The target was a MaoC-like domain-containing protein from Actinomycetes.

Target sequence: MPRIFHDLDEIEAALDQEMGPTDWLTVDQPRIDAFADATGDHQWIHVDTARAAAGPYGGTIAHGYLTLSLIPGFGERLFTLAAGSGRVNYGVNRARFPAPVPSGSRVRAVARFVDLRRTPAGAALTVRYTLGIDKGAKPACVAETVTLILPARDTTFPETGRRPT

Starting nanobody, numbered sequentially along the chain: QVQLQESGGGLVQPGGSLRLSCAASGDVSSIKVIGWYRQSPGKQRELVATIDSGGGTYHVYSVKGRFTISRENAKNAWYLQMNSLKPEDTGVYYCHAVLKFNLNSWGQGTQVTVSS

A model of the two together, with the target as the first chain:
């Protein structure tokens, strides 16, 4: 079960502790094709099975960005942040794709809280995710994400959808 | 989307009890954690208690032993039982849902006034 963090002190106490791994997720050709369609990245190494079979990888591979895009789903299975009045996916500090992911491979994730910076606007939590490949020596993806944890303040969203500043 | 509606607030004497209810509707399968927050006049909203989907609870120190968060298994409803109420417990109590993918939902709040 994912670990739940109720306040910033619990998050800080868990810095540098590994969470996971998740169960395996298969990255099959239909998933790769759907990602290509969604993004417009139809490079032949991802979608042309006949050409890729003769190519440098012996078959199609997933987009590096597909592996990065799996992180929110894996994060849901690794931990839950209940700290603060809200959380915002702020960004990615860095991402690396050390190994290609052949079509049909399985991937899974571990996560580690690597930094918690308290700010006037709440806190910024940096999480390092590592996606491993079944039987692979190198990870599919290593990325550091930043989540903003909003302070426990009275916040009213306008009914018209206008965001508070 | 998840909609939350609180009820059960009111005026009570010190030492009394109240039971707050939070009903959820909409995409309730996306709820990971339900919490109660309170806001006293002139102060920031503060966490009171949480309950997760597995039934694990958390209560802040100032209410531990007096307040109990719970859920009704067959319904999308959660409760905050407040016993031994003190004037400092006065405030607006909000139901809060932590949803999948860092999303949140808040109720409108219900007033609790502890006064003699």
């Amino acid at each position: 079960m994912p670990r739940i963090f109720h306040d910033l002190d619990e998050i800080e106490a868990a810095l540098d502790q590994e969470m996971g791994p998740t169960d395996w997720l298969t990255v099959d050709q239909p998933r790769i094709d759907a990602f290509a369609d969604a993004t417009g990245d139809h490079q032949w190494i991802h979608v042309d099975t006949a050409r890729a079979a003769a190519g440098p990888y012996g078959g199609t591979i997933a987009h590096g960005y597909l592996t990065l895009s799996l992180i929110p789903g894996f994060g849901e299975r690794l931990f839950t942040l209940a700290a603060g009045s809200g959380r915002v996916n702020y960004g990615v500090n860095r991402a690396r794709f050390p190994a290609p992911v052949p079509s049909g491979s399985r991937v899974r994730a571990v996560a580690r809280f690597v930094d918690l910076r308290r700010t006037p606007a709440g806190a910024a939590l940096t999480v390092r995710y590592t996606l491993g490949i079944d039987k692979g020596a190198k990870p599919a993806c290593v990325a550091e994400t930043v989540t903003l944890i909003l302070p426990a303040r009275d916040t009213t969203f306008p009914e018209t959808g206008r965001r508070p500043t | 989307q998840v909609q939350l509606q609180e009820s059960g607030g009111g005026l009570v004497q010190p030492g009394g009890s109240l039971r707050l209810s939070c009903a959820a509707s909409g995409d309730v399968s996306s709820i990971k954690v339900i919490g109660w927050y309170r806001q006293s006049p002139g102060k920031q909203r503060e966490l009171v208690a949480t309950i997760d989907s597995g039934g694990g609870t958390y209560h802040v120190y100032s209410v531990k032993g007096r307040f109990t968060i719970s859920r009704e298994n067959a319904k999308n409803a959660w409760y905050l039982q407040m016993n031994s109420l003190k004037p400092e417990d006065t405030g607006v109590y909000y139901c809060h849902a932590v949803l999948k993918f860092n999303l949140n939902s808040w109720g409108q709040g219900t007033q609790v006034t502890v006064s003699s």

All structures and effects on binding described here were computed from models of the complex, not measured.

## Mutant 1

Changing Thr50 to Leu, Tyr58 to Arg and Lys100 to Gln was predicted to be harmful. In CDR2, Leu50 still packed against the target's His6 but lacked threonine's hydrogen-bonding hydroxyl. Arg58 added a salt bridge to target Asp7, while CDR3 position 100 still only grazed target Glu76. The binder's Val33 also lost contact with target Ile4.

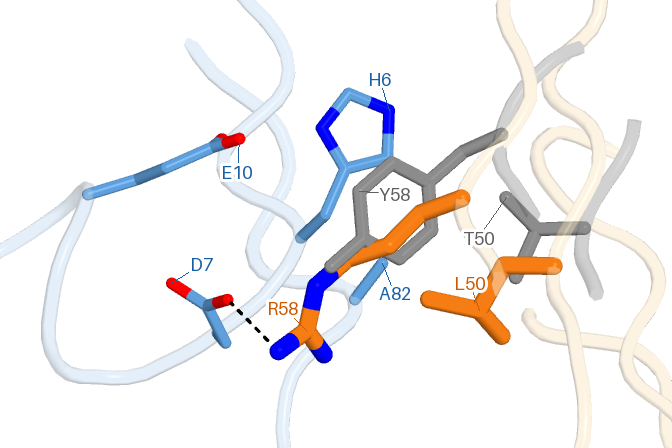
Tyr58 to Arg and Thr50 to Leu near target His6 and Asp7, with old side chains gray, new ones orange and target residues blue. Only one of the repeated predictions is pictured each time, with dashes for its possible hydrogen bonds; a bond that most other predictions lack is treated as absent in the text.

## Mutant 2

Lys32 to Asp, Thr50 to Leu and Phe101 to Leu were together predicted to be very damaging. No reliable complex emerged. Lys32, in CDR1, had formed a salt bridge with the target's helical Glu76, which Phe101 also packed against. Aspartate may have turned that attraction into repulsion.

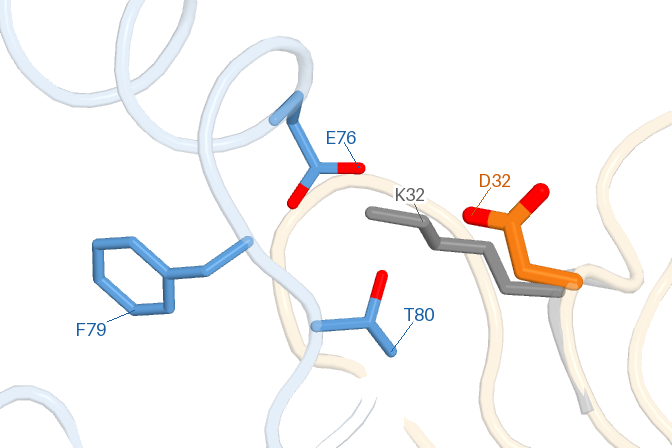
Lys32 to Asp, overlaid on the earlier pose, near target Glu76 and Thr80.

## Mutant 3

With Tyr58 to Ser, Asn102 to Met and Asn104 to Arg, the nanobody was predicted to bind far more weakly, and its placement was uncertain. The two CDR3 asparagines had hydrogen-bonded to target strand residues Asn89 and Arg87, respectively. Methionine is poorly suited to that role, and arginine probably repelled Arg87.

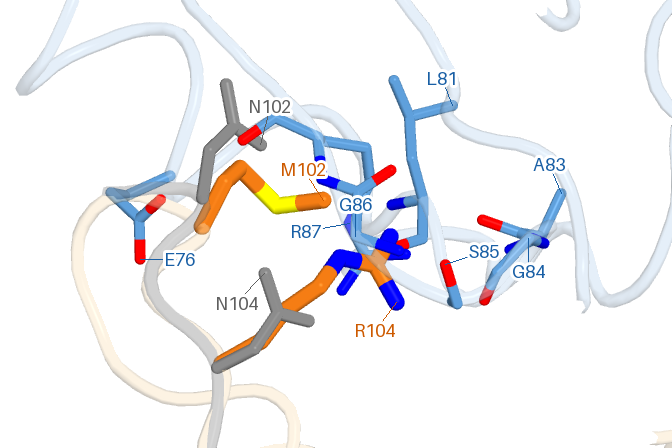
Asn102 to Met and Asn104 to Arg, overlaid on the earlier pose, near target Ser85 and Arg87.

## Mutant 4

Tyr58 to Ser, His96 to Ser and Lys100 to Tyr were expected to hurt badly. The model gave no dependable arrangement. Serine may have been too small to replace Tyr58 against target His6; the other two positions had made only marginal contacts.

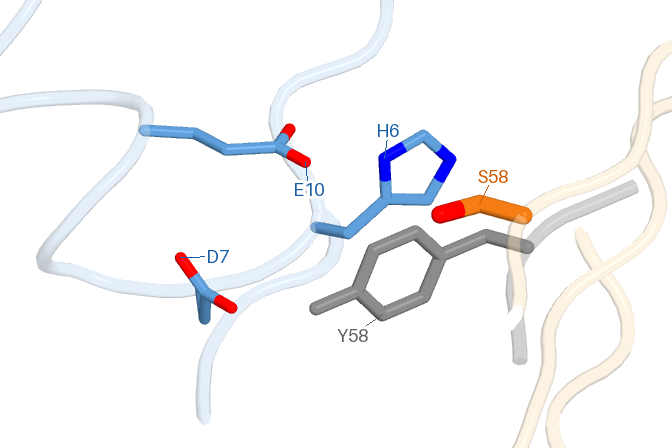
Tyr58 to Ser near target His6, Asp7 and Glu10.

## Mutant 5

Combining Thr50 to Leu, Gly54 to Glu and Tyr58 to Arg was predicted to be advantageous. The nanobody shifted, and Arg58 hydrogen-bonded to target His6 and formed a salt bridge with Glu10. Leu50 stayed against His6, and the binder's Asp52 gained a hydrogen bond to it. Glu54 packed on target Ile4, where glycine had only brushed Met1.

Mutant 1 had shared Leu50 and Arg58, so Glu54 may have supported the new arrangement, although the two mutants also differed at position 100. All three mutations were carried forward in the best design so far.

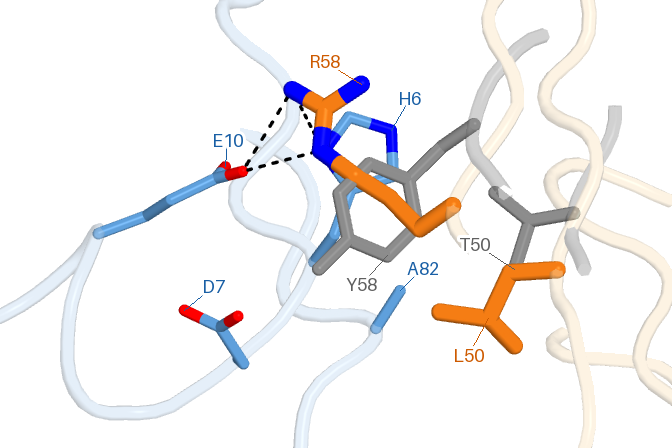
Tyr58 to Arg and Thr50 to Leu near target His6 and Glu10.

## Mutant 6

A mutant carrying Leu50 to Gln, Phe101 to His and Asn104 to Tyr was predicted to bind much more weakly. It had no convincing docking position. More polar side chains replaced those packed on target His6 and Pro72, and tyrosine may have fitted poorly beside Arg87.

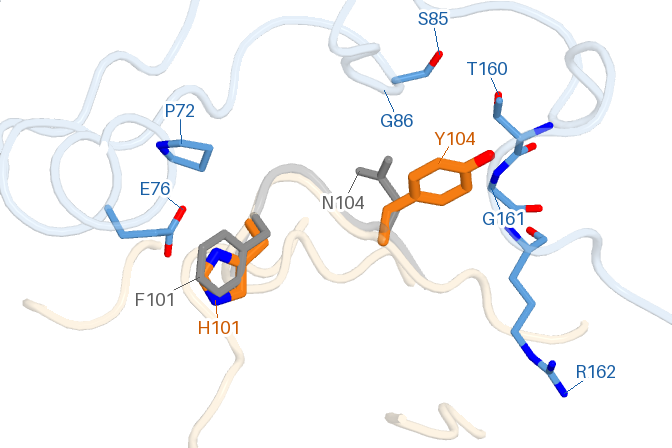
Asn104 to Tyr and Phe101 to His, overlaid on the earlier pose, near target Pro72, Glu76 and Ser85.

## Mutant 7

Lys32 to Arg, Ser53 to Ala and Val98 to Thr were predicted to be strongly harmful, leaving the complex ill-defined. Arginine preserved the charge facing target Glu76 but was bulkier, and threonine put a hydroxyl where Val98 had packed on target Ala82 and Arg87. The earlier contacts did not readily explain so large a loss.

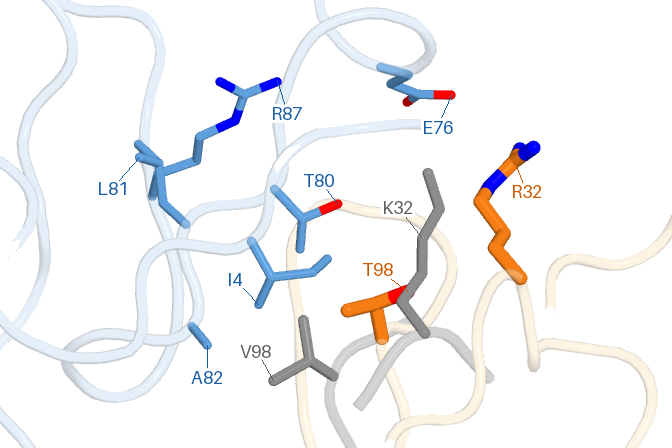
Val98 to Thr and Lys32 to Arg near target Glu76, Ala82 and Arg87.

## Mutant 8

Changing Asp52 to Glu, Phe101 to Leu and Asn104 to Ser was expected to hurt considerably. Glu52 and Ser104 kept their predecessors' contacts, and Leu101 retained target Pro72 but no longer packed on Glu76. The nanobody moved, separating its Glu54 from target Ile4 and its Val33 from Ala82. New contacts elsewhere apparently failed to compensate.

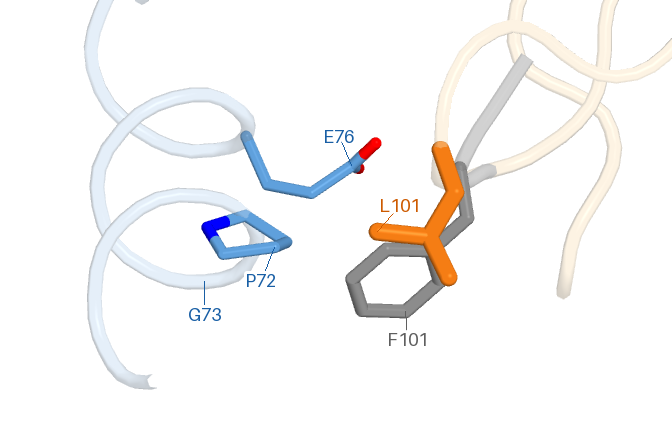
Phe101 to Leu near target Pro72 and Glu76.

## Mutant 9

Much weaker binding was predicted for Lys32 to Leu, Ser53 to Gly and His96 to Glu. The nanobody could not be placed reliably. Leucine could not form a salt bridge with target Glu76, and glutamate may have been a poor substitute for His96, which had hydrogen-bonded to the backbone of target Ser85.

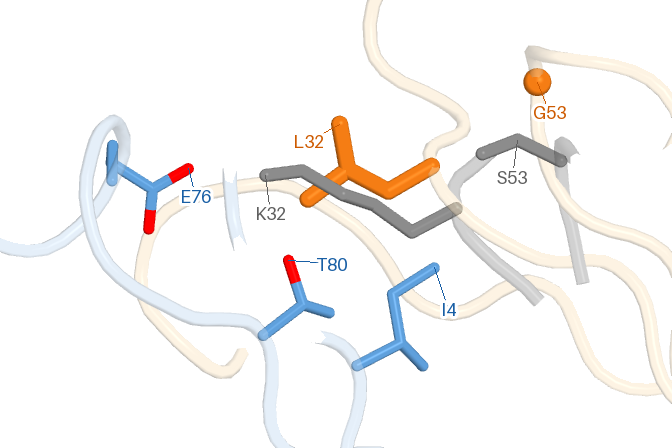
Lys32 to Leu and Ser53 to Gly near target Ile4, Glu76 and Thr80.

## Mutant 10

Arg58 to Tyr, Val98 to Pro and Lys100 to Ser were predicted to be severely damaging. No trustworthy binding mode remained. Tyrosine lacked the charge that had paired with target Glu10, serine shortened a side chain resting on Glu76, and proline may have distorted CDR3.

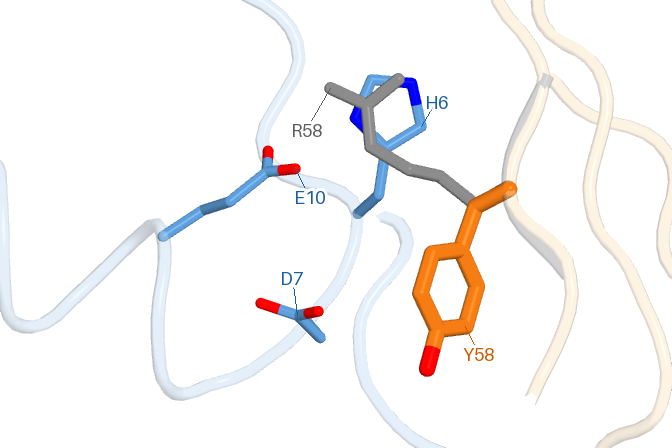
Arg58 to Tyr, overlaid on the earlier pose, near target His6 and Glu10.

## Mutant 11

With Glu54 to Asp, Arg58 to Lys and Phe101 to Tyr, the design was predicted to bind more weakly. The shorter Asp54 lost target Ile4, Lys58 paired with Asp7 instead of His6 and Glu10, and Tyr101 lost its packing on Pro72. Preserving charge or aromatic character did not preserve the contacts.

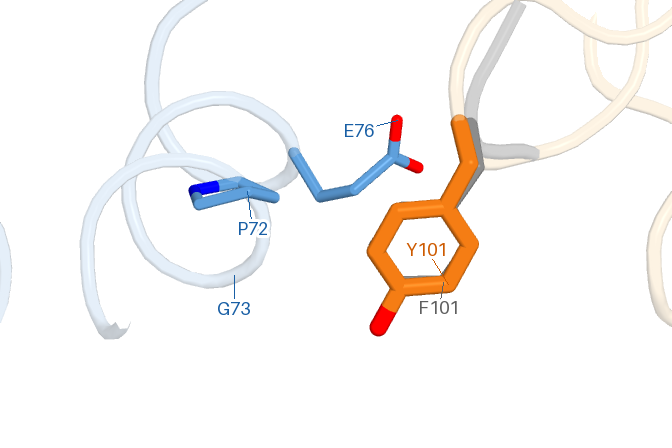
Phe101 to Tyr near target Pro72 and Glu76.

## Mutant 12

Lys100 to Gln, Leu103 to Gln and Asn104 to Asp were together predicted to be helpful. Aspartate, nearly the same shape as asparagine, turned the hydrogen bond with target Arg87 into a salt bridge. Gln100 only grazed target Glu76, where lysine had packed, and Gln103 made faint contact with Arg163. The charge pair was the likeliest source of the gain, though it was not tested alone. This became the best design so far, with all three mutations retained.

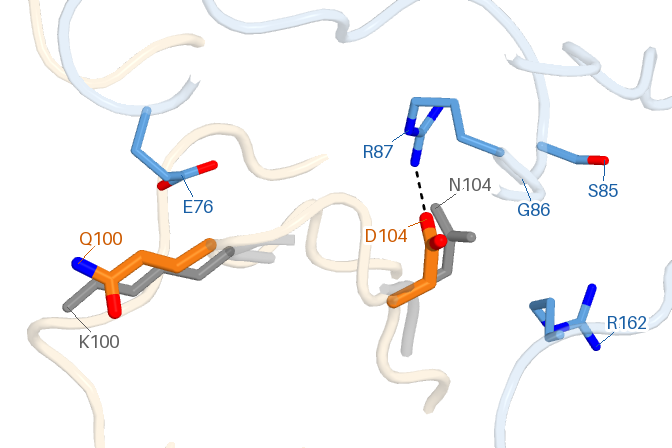
Asn104 to Asp and Lys100 to Gln near target Glu76 and Arg87.

## Mutant 13

The reversions Arg58 to Tyr, Gln100 to Lys and Asp104 to Asn were predicted to be very harmful. The salt bridges to target Glu10 and Arg87 disappeared, although Tyr58 hydrogen-bonded to Asp7. As the nanobody shifted, its Asp52 lost the hydrogen bond to target His6 and its Glu54 left Ile4. This mutant differed from mutant 5 only at position 58 and the peripheral position 103, suggesting that Arg58 mattered.

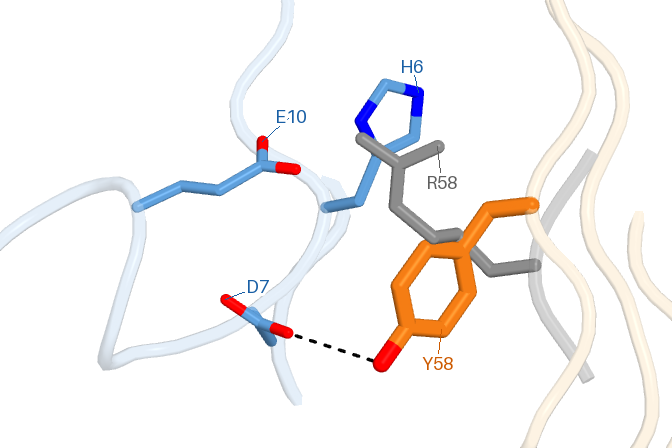
Arg58 to Tyr near target His6, Asp7 and Glu10.

## Mutant 14

Leu50 to Asp, Asp52 to Lys and Asp104 to Glu were expected to hurt greatly, and no credible complex was obtained. The first two altered the charges around target His6, possibly disrupting both packing and hydrogen bonding. Glu104 kept a charge suited to target Arg87, so its longer side chain was not necessarily responsible.

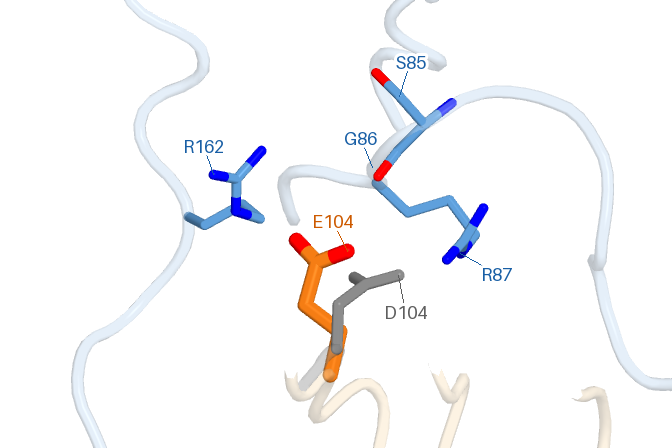
Asp104 to Glu, overlaid on the earlier pose, near target Ser85 and Arg87.

## Mutant 15

Far weaker binding was predicted after changing Val33 to Phe, Val98 to Leu and Gln100 to Tyr. The nanobody's position was left unresolved. Both valines had packed against target Ala82, and larger side chains may have overcrowded that spot.

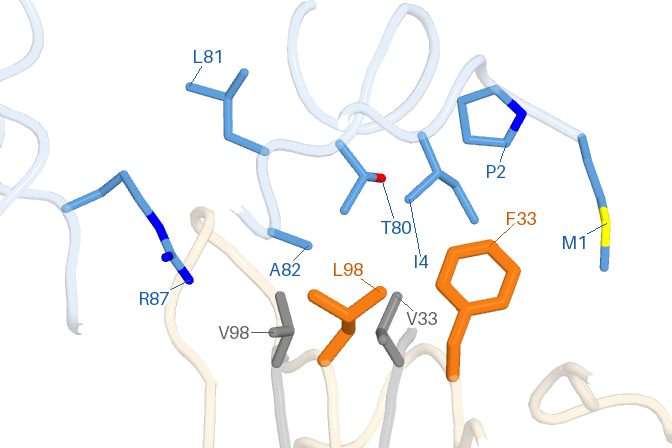
Val98 to Leu and Val33 to Phe near target Ala82 and Arg87.

## Mutant 16

His96 to Tyr, Gln100 to Ile and Asp104 to His were predicted to be tolerated, with essentially no change. In a shifted pose, His104 gave up the salt bridge to target Arg87. Tyr96, however, hydrogen-bonded to Arg87 and the backbones of Gly84 and Ser85, and Ile100 packed on target Glu76. Gains and losses plausibly canceled, and the mutations were not kept.

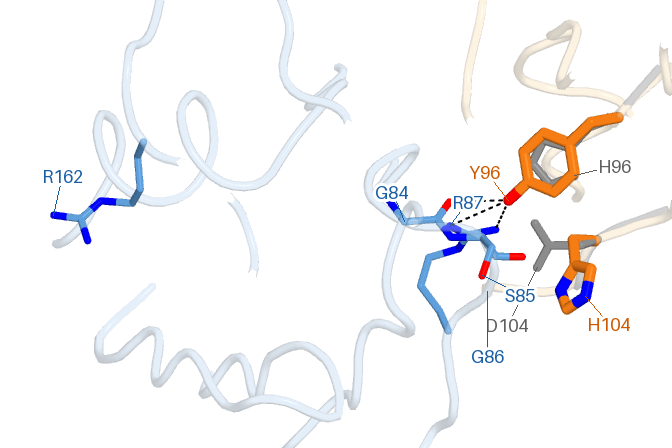
His96 to Tyr and Asp104 to His near target Gly84, Ser85 and Arg87.

## The resulting design

Mutant 12 was the best overall, combining Leu50, Glu54, Arg58, Gln100, Gln103 and Asp104. It was predicted to bind much more tightly than the starting nanobody, with moderate confidence in the modelled interface.

Final sequence: QVQLQESGGGLVQPGGSLRLSCAASGDVSSIKVIGWYRQSPGKQRELVALIDSEGGTRHVYSVKGRFTISRENAKNAWYLQMNSLKPEDTGVYYCHAVLQFNQDSWGQGTQVTVSS

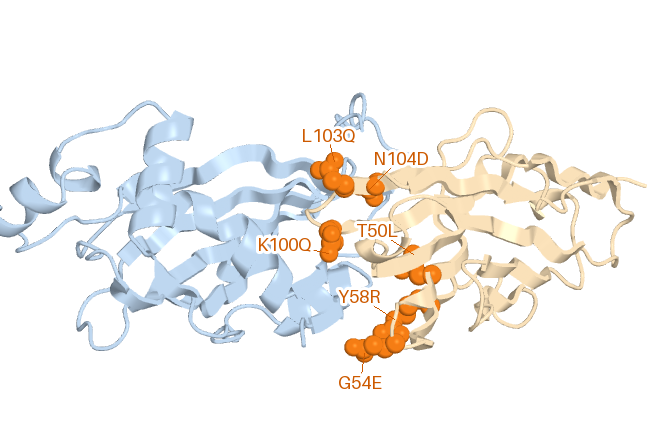
The final complex, with the target pale blue, the binder pale orange and side chains differing from the start as orange spheres.

## What the target wants

The predictions favored complementary charges at three sites: binder Lys32 against target Glu76, Arg58 against Glu10 and His6, and Asp104 against Arg87. Tyr96 may offer an alternative partner for Arg87. Around target Ile4 and His6, they favored Leu50 for packing, Asp52 for hydrogen bonding and Glu54 for reach.

The preferred design also kept compact valines at 33 and 98 against target Ala82, Phe101 against Pro72 and Glu76, and Asn102 bonded to Asn89. Framework Tyr37 and Trp106 rested on target Ser85.

The predictions argued against placing like charges opposite Glu76 or Arg87, enlarging the valines, replacing Phe101 or assuming that similar side chains were interchangeable. Because every mutant combined several mutations, these preferences remained inferences.